User: A histidine on one helix of a DUF3703 domain-containing protein meets two loops of my nanobody. What holds this interface together?

Target: MTKRPLLRAAFEHELREALEAEARAELPRAWRHLERAHVLSQAFVGPHVRVHWRMLGYGWRRRDTREVWGQVARVLGAGPASWLGRAPVGNTGGADVGIFTPLPIPDDLRALLDAEG

Starting binder: QVQLVESGGGVVQPGRSLRLSCAASGFTDEIYNEGWYRQAPGKQRELVASIGSDGGDINYADSVKGRFTISRDNSKNTMYLQMNSLKPEDTAVYYCAKLTSTPRGGYYLYWGQGTQVTVSS

Structure prediction before any mutation:
Amino acid sequence: MTKRPLLRAAFEHELREALEAEARAELPRAWRHLERAHVLSQAFVGPHVRVHWRMLGYGWRRRDTREVWGQVARVLGAGPASWLGRAPVGNTGGADVGIFTPLPIPDDLRALLDAEG
Amino acid sequence: QVQLVESGGGVVQPGRSLRLSCAASGFTDEIYNEGWYRQAPGKQRELVASIGSDGGDINYADSVKGRFTISRDNSKNTMYLQMNSLKPEDTAVYYCAKLTSTPRGGYYLYWGQGTQVTVSS
Repeated sequence: MTKRPLLRAAFEHELREALEAEARAELPRAWRHLERAHVLSQAFVGPHVRVHWRMLGYGWRRRDTREVWGQVARVLGAGPASWLGRAPVGNTGGADVGIFTPLPIPDDLRALLDAEG
Repeated sequence: QVQLVESGGGVVQPGRSLRLSCAASGFTDEIYNEGWYRQAPGKQRELVASIGSDGGDINYADSVKGRFTISRDNSKNTMYLQMNSLKPEDTAVYYCAKLTSTPRGGYYLYWGQGTQVTVSS
């Protein structure tokens, strides 16, 4: 992602917004920002693992046992998936979505991925 | 309403310099990143240089490091690309781009019309 400043800027923005939303107890908004960060990060090993680590932390702080265990598996698998180019496009990363399930990409994120992806 | 206008392109000999300008108008949303991209005939668009919203996080393509310098003048709402020691492989259409977000959290990526730079003897 270092050579893709538009994607990096949007990715870091989504992570900041997730943290701020959680701090304000706006939990659905916080999770939505994590999902958007996941969509942006899938092709990049480091960012992809980093998002799953953040999702794991979120699940832990929310006492969400299903999310915690789902994210442990995803932290371990995200690097290999990105490295091999096999991450499912548009996947939002939550434990309630299949690991291999592609999803429609939001239009604003698709524009960034098309510009630099 | 929102506009990005590039200027400063032209035809120059190898080894010469050009300065590109990107004048921005009509932007009301927060700008997160801005930069220069180029596309040569038959090639994919590539990043040339970028600069973050606070003036930090400056990035250059490896092919232009040490020759090109990105800068910004906030009083004129204008971004610049100083291109020194130009080579024939720098020949391309150069575009400026800005990344913004809306108050609702969506992103908009704006492109200028492009300015031609041709380096040939």

Advisor: The structures and outcomes here are computed predictions, not measurements. That histidine, His13, touches the binder's Tyr32 in CDR1 and Tyr107 in CDR3, numbering sequentially along each chain. Tyr107 also contacts the target's Ala10, Glu14, Asp108, Leu109 and Leu112. Nearby, the binder covers the target's Pro5 and Leu6.

User: Does the first trial, S50G/L99T, make the binder stick better?

Advisor: No, predicted binding is worse. The binder's Ser50 in CDR2 rests on target Pro5, and its Leu99 in CDR3 on target Leu6 and Leu112. The variant cannot be placed reliably, so lost packing is only a possible cause, and neither replacement can be blamed alone.

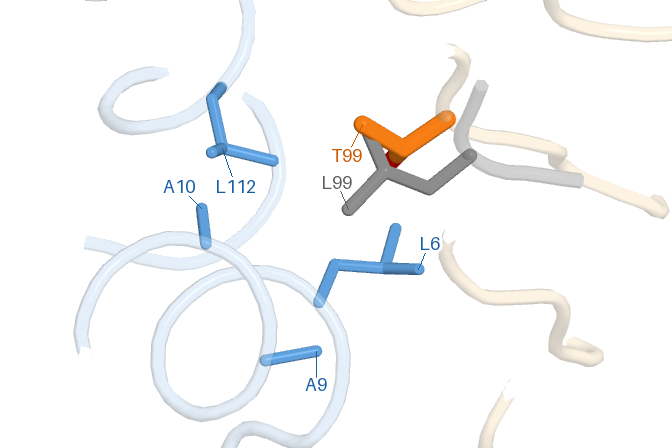
L99T, with the old side chain gray, the new one orange, and target Leu6, Ala9, Ala10 and Leu112 blue. Each close-up shows one of several predicted models, with close polar atoms joined by dashes; some don't hold up in repeat predictions, and the text doesn't count them.

User: Does Y32L undermine what the starting design does well?

Advisor: No, predicted binding improves greatly, making this the current lead. Leucine gives up tyrosine's hydrogen bond to target His13 but still lies against it, while the binder's Ser101 gains a hydrogen bond to that histidine. A compact hydrophobic side chain may simply fit better.

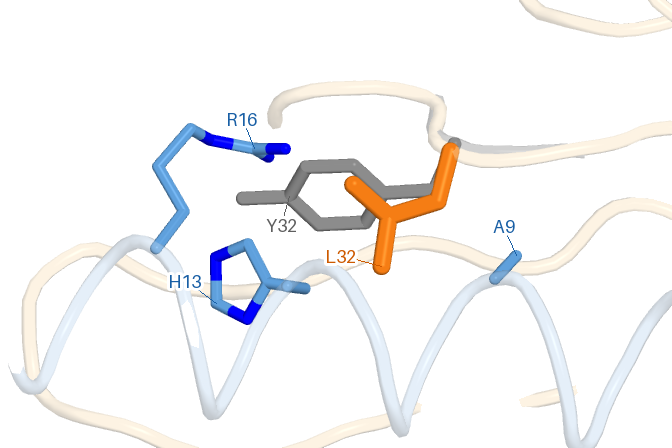
Y32L beside target Ala9, His13 and Arg16.

User: Tighter or looser binding after L32N?

Advisor: Looser, by prediction. Where leucine presses against target His13, asparagine only grazes Ala9, His13 and Arg16, and the binder's Leu109 loses its packing with target Leu112. The two side chains are similar in size, which suggests that nonpolar character matters here.

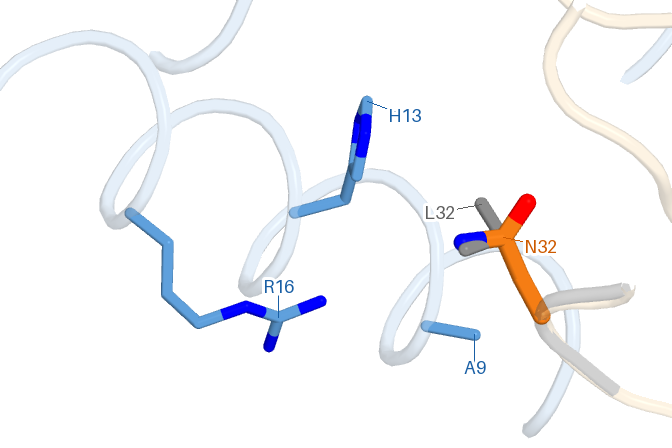
L32N beside target Ala9, His13 and Arg16.

User: Does D57S leave binding unchanged?

Advisor: Yes, modelled binding is essentially unchanged. The binder's Asp57 in CDR2 forms a salt bridge with target Arg8, which serine scarcely reaches. The bridge apparently adds little, perhaps because water competes for both charges.

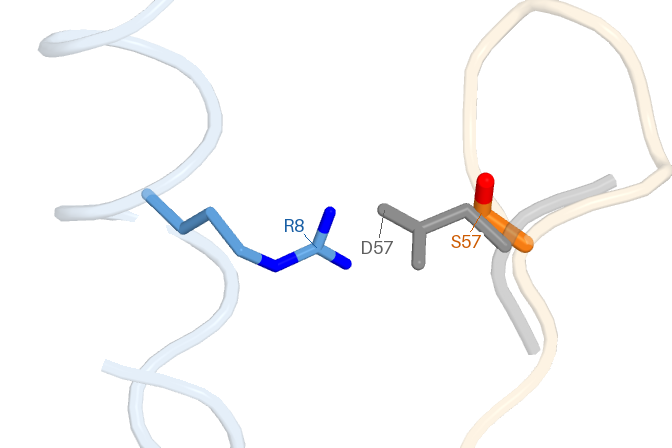
D57S near target Arg8.

User: Should I expect E30Y to leave binding intact, or change it?

Advisor: Expect it to stay intact. The binder's Glu30 in CDR1 only brushes target His13 and Arg16, and tyrosine finds no lasting contact. The hydrogen bond from binder Ser101 to His13 also disappears, without evident cost.

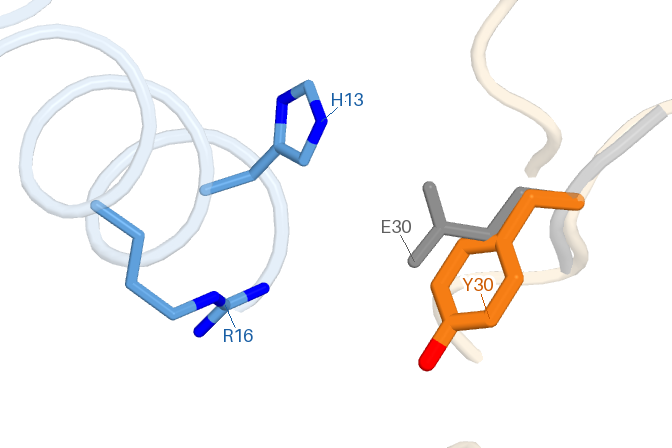
E30Y with target His13 and Arg16.

User: Is G106R/L109M deleterious to binding?

Advisor: No, this CDR3 pair is predicted to be neutral. Arginine leans on target Asp108, which glycine hardly touches, and methionine keeps leucine's contacts with target Leu6 and Leu112. Methionine looks like an adequate hydrophobic substitute, although the two replacements could offset each other.

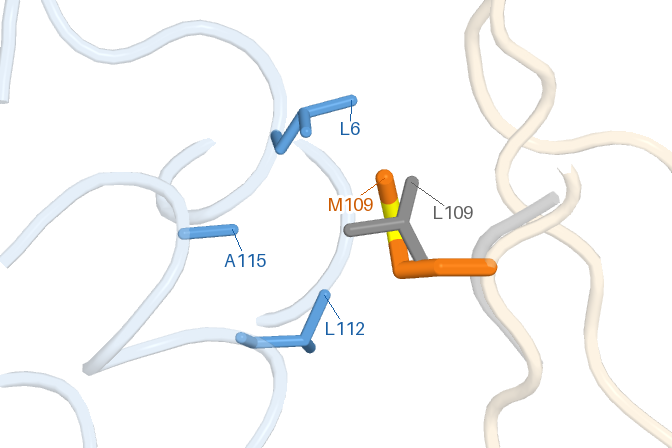
L109M with target Leu6, Leu112 and Ala115.

User: Does G105E make the binder stick better?

Advisor: No, computed binding stays roughly where it is. The binder's Gly105 in CDR3 skims target Arg36 and Asp108, and glutamate skims only Asp108. It forms no salt bridge with Arg36, so the added charge seems to go unused.

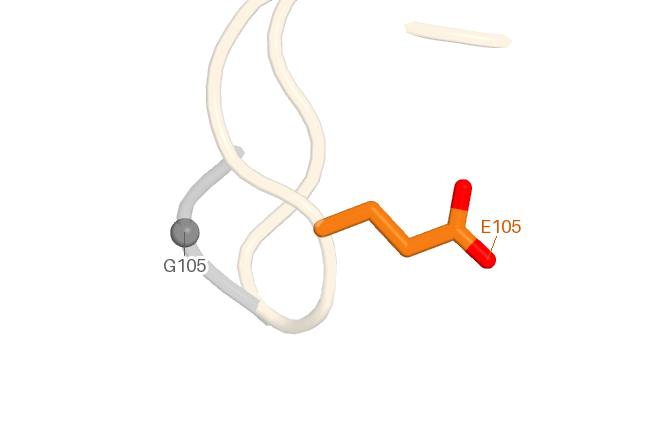
G105E, with the old binder laid onto the new pose and no target residue close enough to draw.

User: Does L109H undermine what the current lead does well?

Advisor: Yes, it weakens predicted binding. The binder's Leu109 spans target Leu6 and Leu112, whereas histidine keeps only Leu112. Binder Tyr37 also loses target Leu6, and binder Asp62 its salt bridge with target Lys3, though new contacts appear elsewhere. A polar ring probably suits this greasy patch poorly.

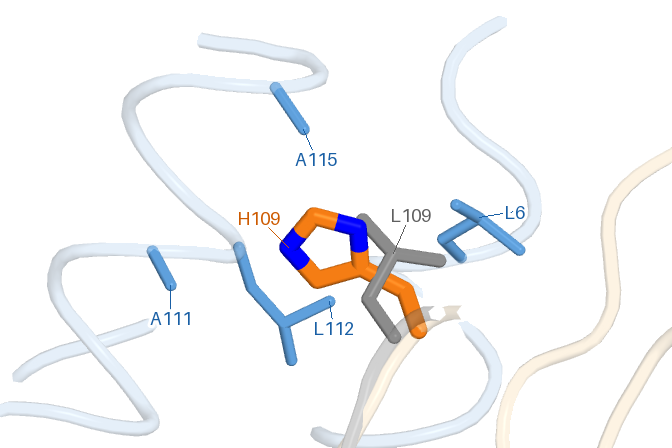
L109H with target Leu6, Ala111, Leu112 and Ala115.

User: Tighter or looser after G105E/Y107N?

Advisor: Far looser, in the prediction. Neither new residue holds a steady contact. Gly105 has little to lose, but Tyr107's broad packing vanishes, along with its hydrogen bonds to target Ala10, His13, Glu14 and Asp108. Since G105E alone is neutral, losing the aromatic ring is the likely cause.

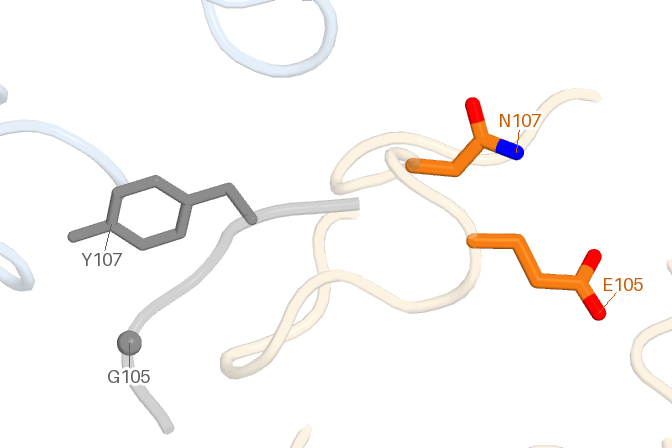
G105E/Y107N, with the old binder laid onto the new pose and no target residue close enough to draw.

User: Does D57N leave binding unchanged?

Advisor: Yes, predicted binding holds level. Asparagine keeps aspartate's shape without its charge, and the salt bridge to target Arg8 fades to a glancing contact. As with serine, the charge appears dispensable.

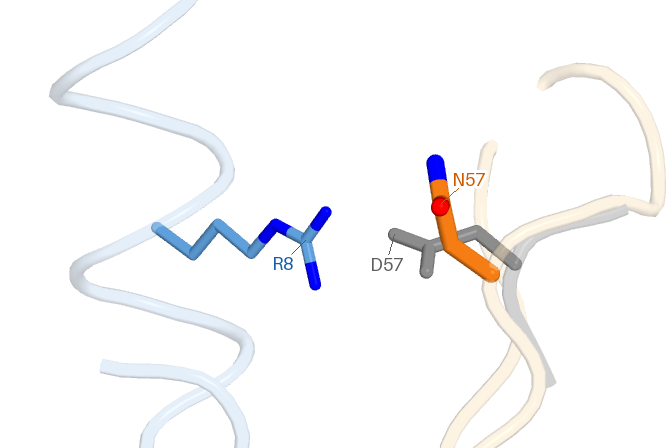
D57N near target Arg8.

User: Should I expect Y107R to leave binding intact, or change it?

Advisor: Expect a large change for the worse. Tyrosine nestles between the target's helical stretches carrying His13 and Leu112, while the arginine variant has no dependable pose from which to read contacts. Despite the target's acidic Glu14 and Asp108 nearby, a flexible, positive side chain seems unable to replace the ring.

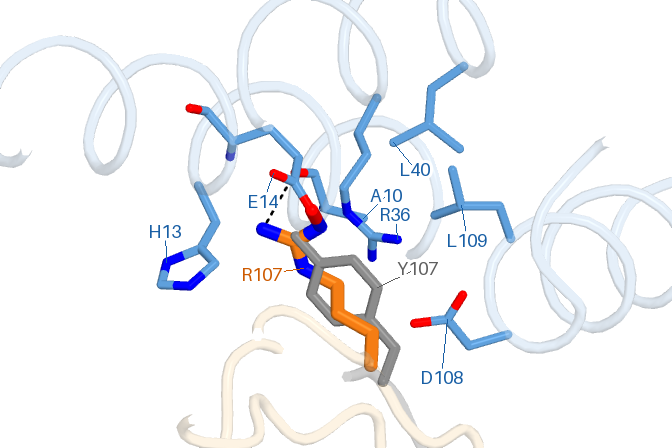
Y107R among target Ala10, His13, Glu14, Arg36, Leu40, Asp108 and Leu109.

User: Is L109A deleterious to binding?

Advisor: Yes, it is predicted to be deleterious. Alanine hardly reaches target Leu6 and Leu112, both of which leucine covers. Together with the histidine and methionine variants, this suggests that the position needs both reach and hydrophobicity.

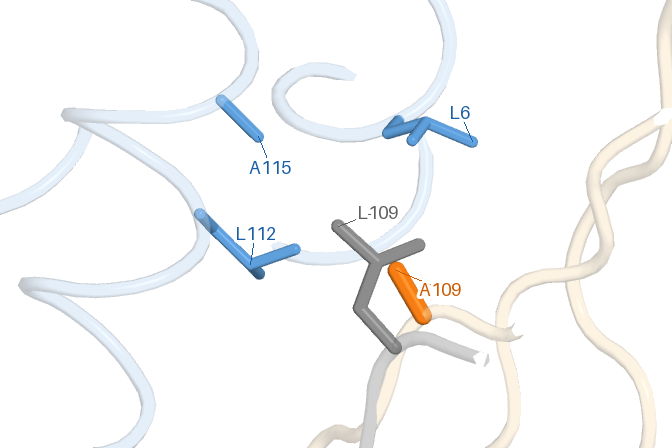
L109A with target Leu6, Leu112 and Ala115.

User: Does G105D help the binder stick?

Advisor: No, modelled binding stays about the same. Glycine's faint contacts with target Arg36 and Asp108 become a faint contact with Asp108 alone. Like glutamate, aspartate seems to find no useful partner. The current lead still carries only Y32L.

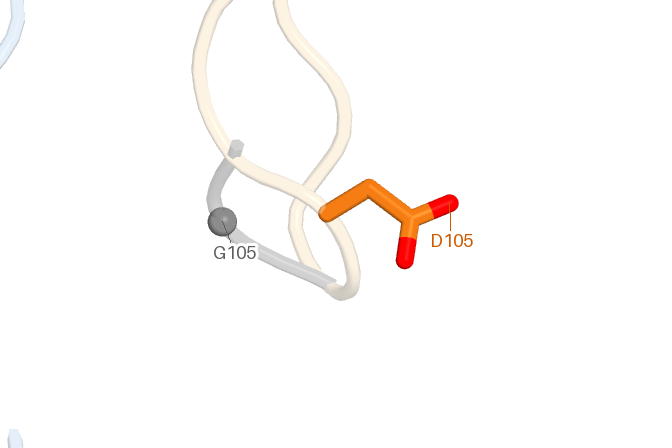
G105D, with the old binder laid onto the new pose and no target residue close enough to draw.

User: Does D57Q undermine the current lead?

Advisor: No, it keeps pace in the prediction. Glutamine is longer than aspartate, yet merely brushes target Arg8 and cannot keep the salt bridge. This again suggests a tolerant position.

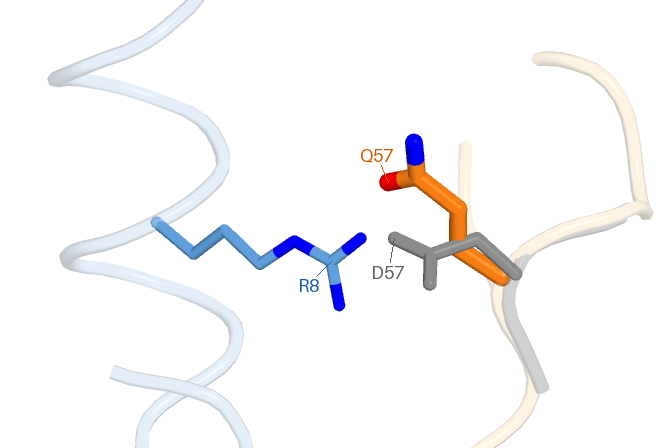
D57Q near target Arg8.

User: Tighter or looser after G106A/Y107F?

Advisor: Tighter, as modelled, and both replacements join the current lead. Phenylalanine lacks tyrosine's hydroxyl and drops the hydrogen bonds to target Ala10, His13 and Glu14, but keeps the packing and the backbone hydrogen bond to Asp108. Alanine, like glycine, only grazes target Arg36 and Asp108. Binder Ser101 now rests against His13, and binder Gly105 gains a backbone hydrogen bond to Arg36, a bond also seen in neutral and worse variants. Burying the hydroxyl may cost more than its bonds repay, but this trial cannot separate the two replacements.

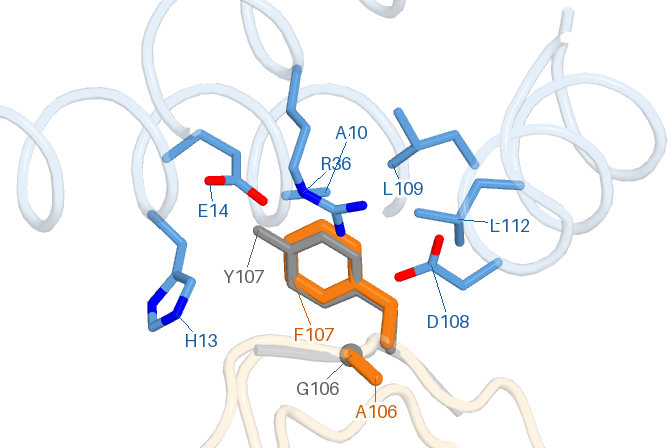
G106A/Y107F among target Ala10, His13, Glu14, Arg36, Asp108, Leu109 and Leu112.

User: Does S101V leave binding unchanged?

Advisor: No, predicted binding goes up, and the replacement is kept. At this CDR3 position, valine gives up serine's hydrogen bond to target His13 while staying packed against it. As with Y32L, nonpolar contact with the histidine appears to be worth more than the hydrogen bond.

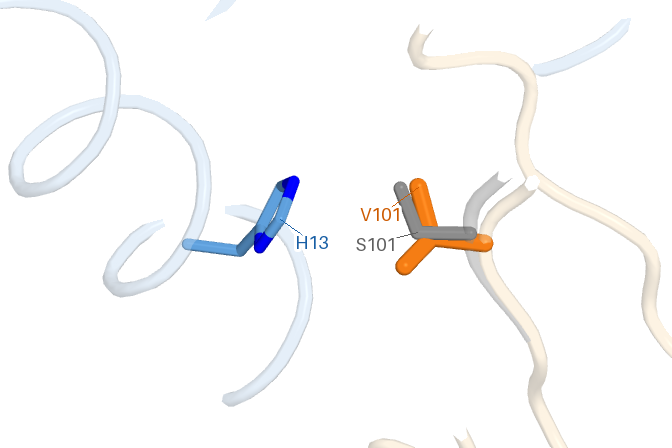
S101V beside target His13.

User: Which design ranks highest overall?

Advisor: Y32L/S101V/G106A/Y107F, which has a confidently modelled interface and is predicted to bind far better than the start.

Its sequence: QVQLVESGGGVVQPGRSLRLSCAASGFTDEILNEGWYRQAPGKQRELVASIGSDGGDINYADSVKGRFTISRDNSKNTMYLQMNSLKPEDTAVYYCAKLTVTPRGAFYLYWGQGTQVTVSS

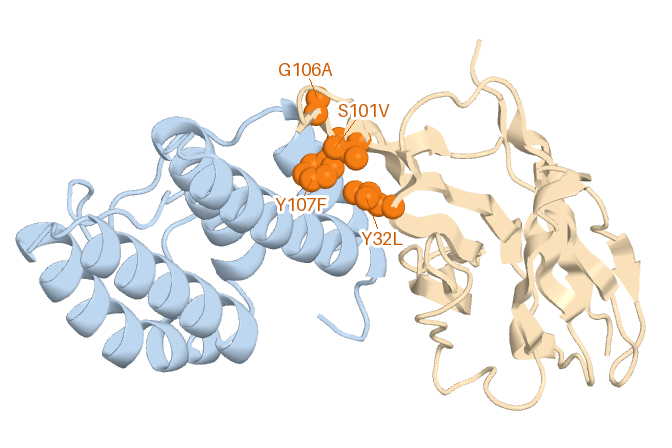
The whole final complex, with the target pale blue, the binder pale orange, and side chains that differ from the start as orange spheres.

User: What does this target want from a binder?

Advisor: The predictions favor an aromatic ring at binder position 107, lying against target Ala10, His13, Glu14, Asp108, Leu109 and Leu112. Phenylalanine, paired with Ala106, does best among the variants tried. Around His13, they favor compact nonpolar side chains, the binder's Leu32 and Val101, over hydrogen-bonding ones.

Over target Leu6 and Leu112, they favor a sizeable hydrophobic residue at binder position 109, leucine or possibly methionine. The binder's Leu99 shares that patch and its Ser50 covers target Pro5. Both look worth keeping, although they are only changed together here.

Binder positions 30, 57 and 105 tolerate the replacements tried but gain nothing from them. The choices to avoid, by these predictions, are asparagine or arginine at 107, alanine or histidine at 109, and asparagine or a return to tyrosine at 32.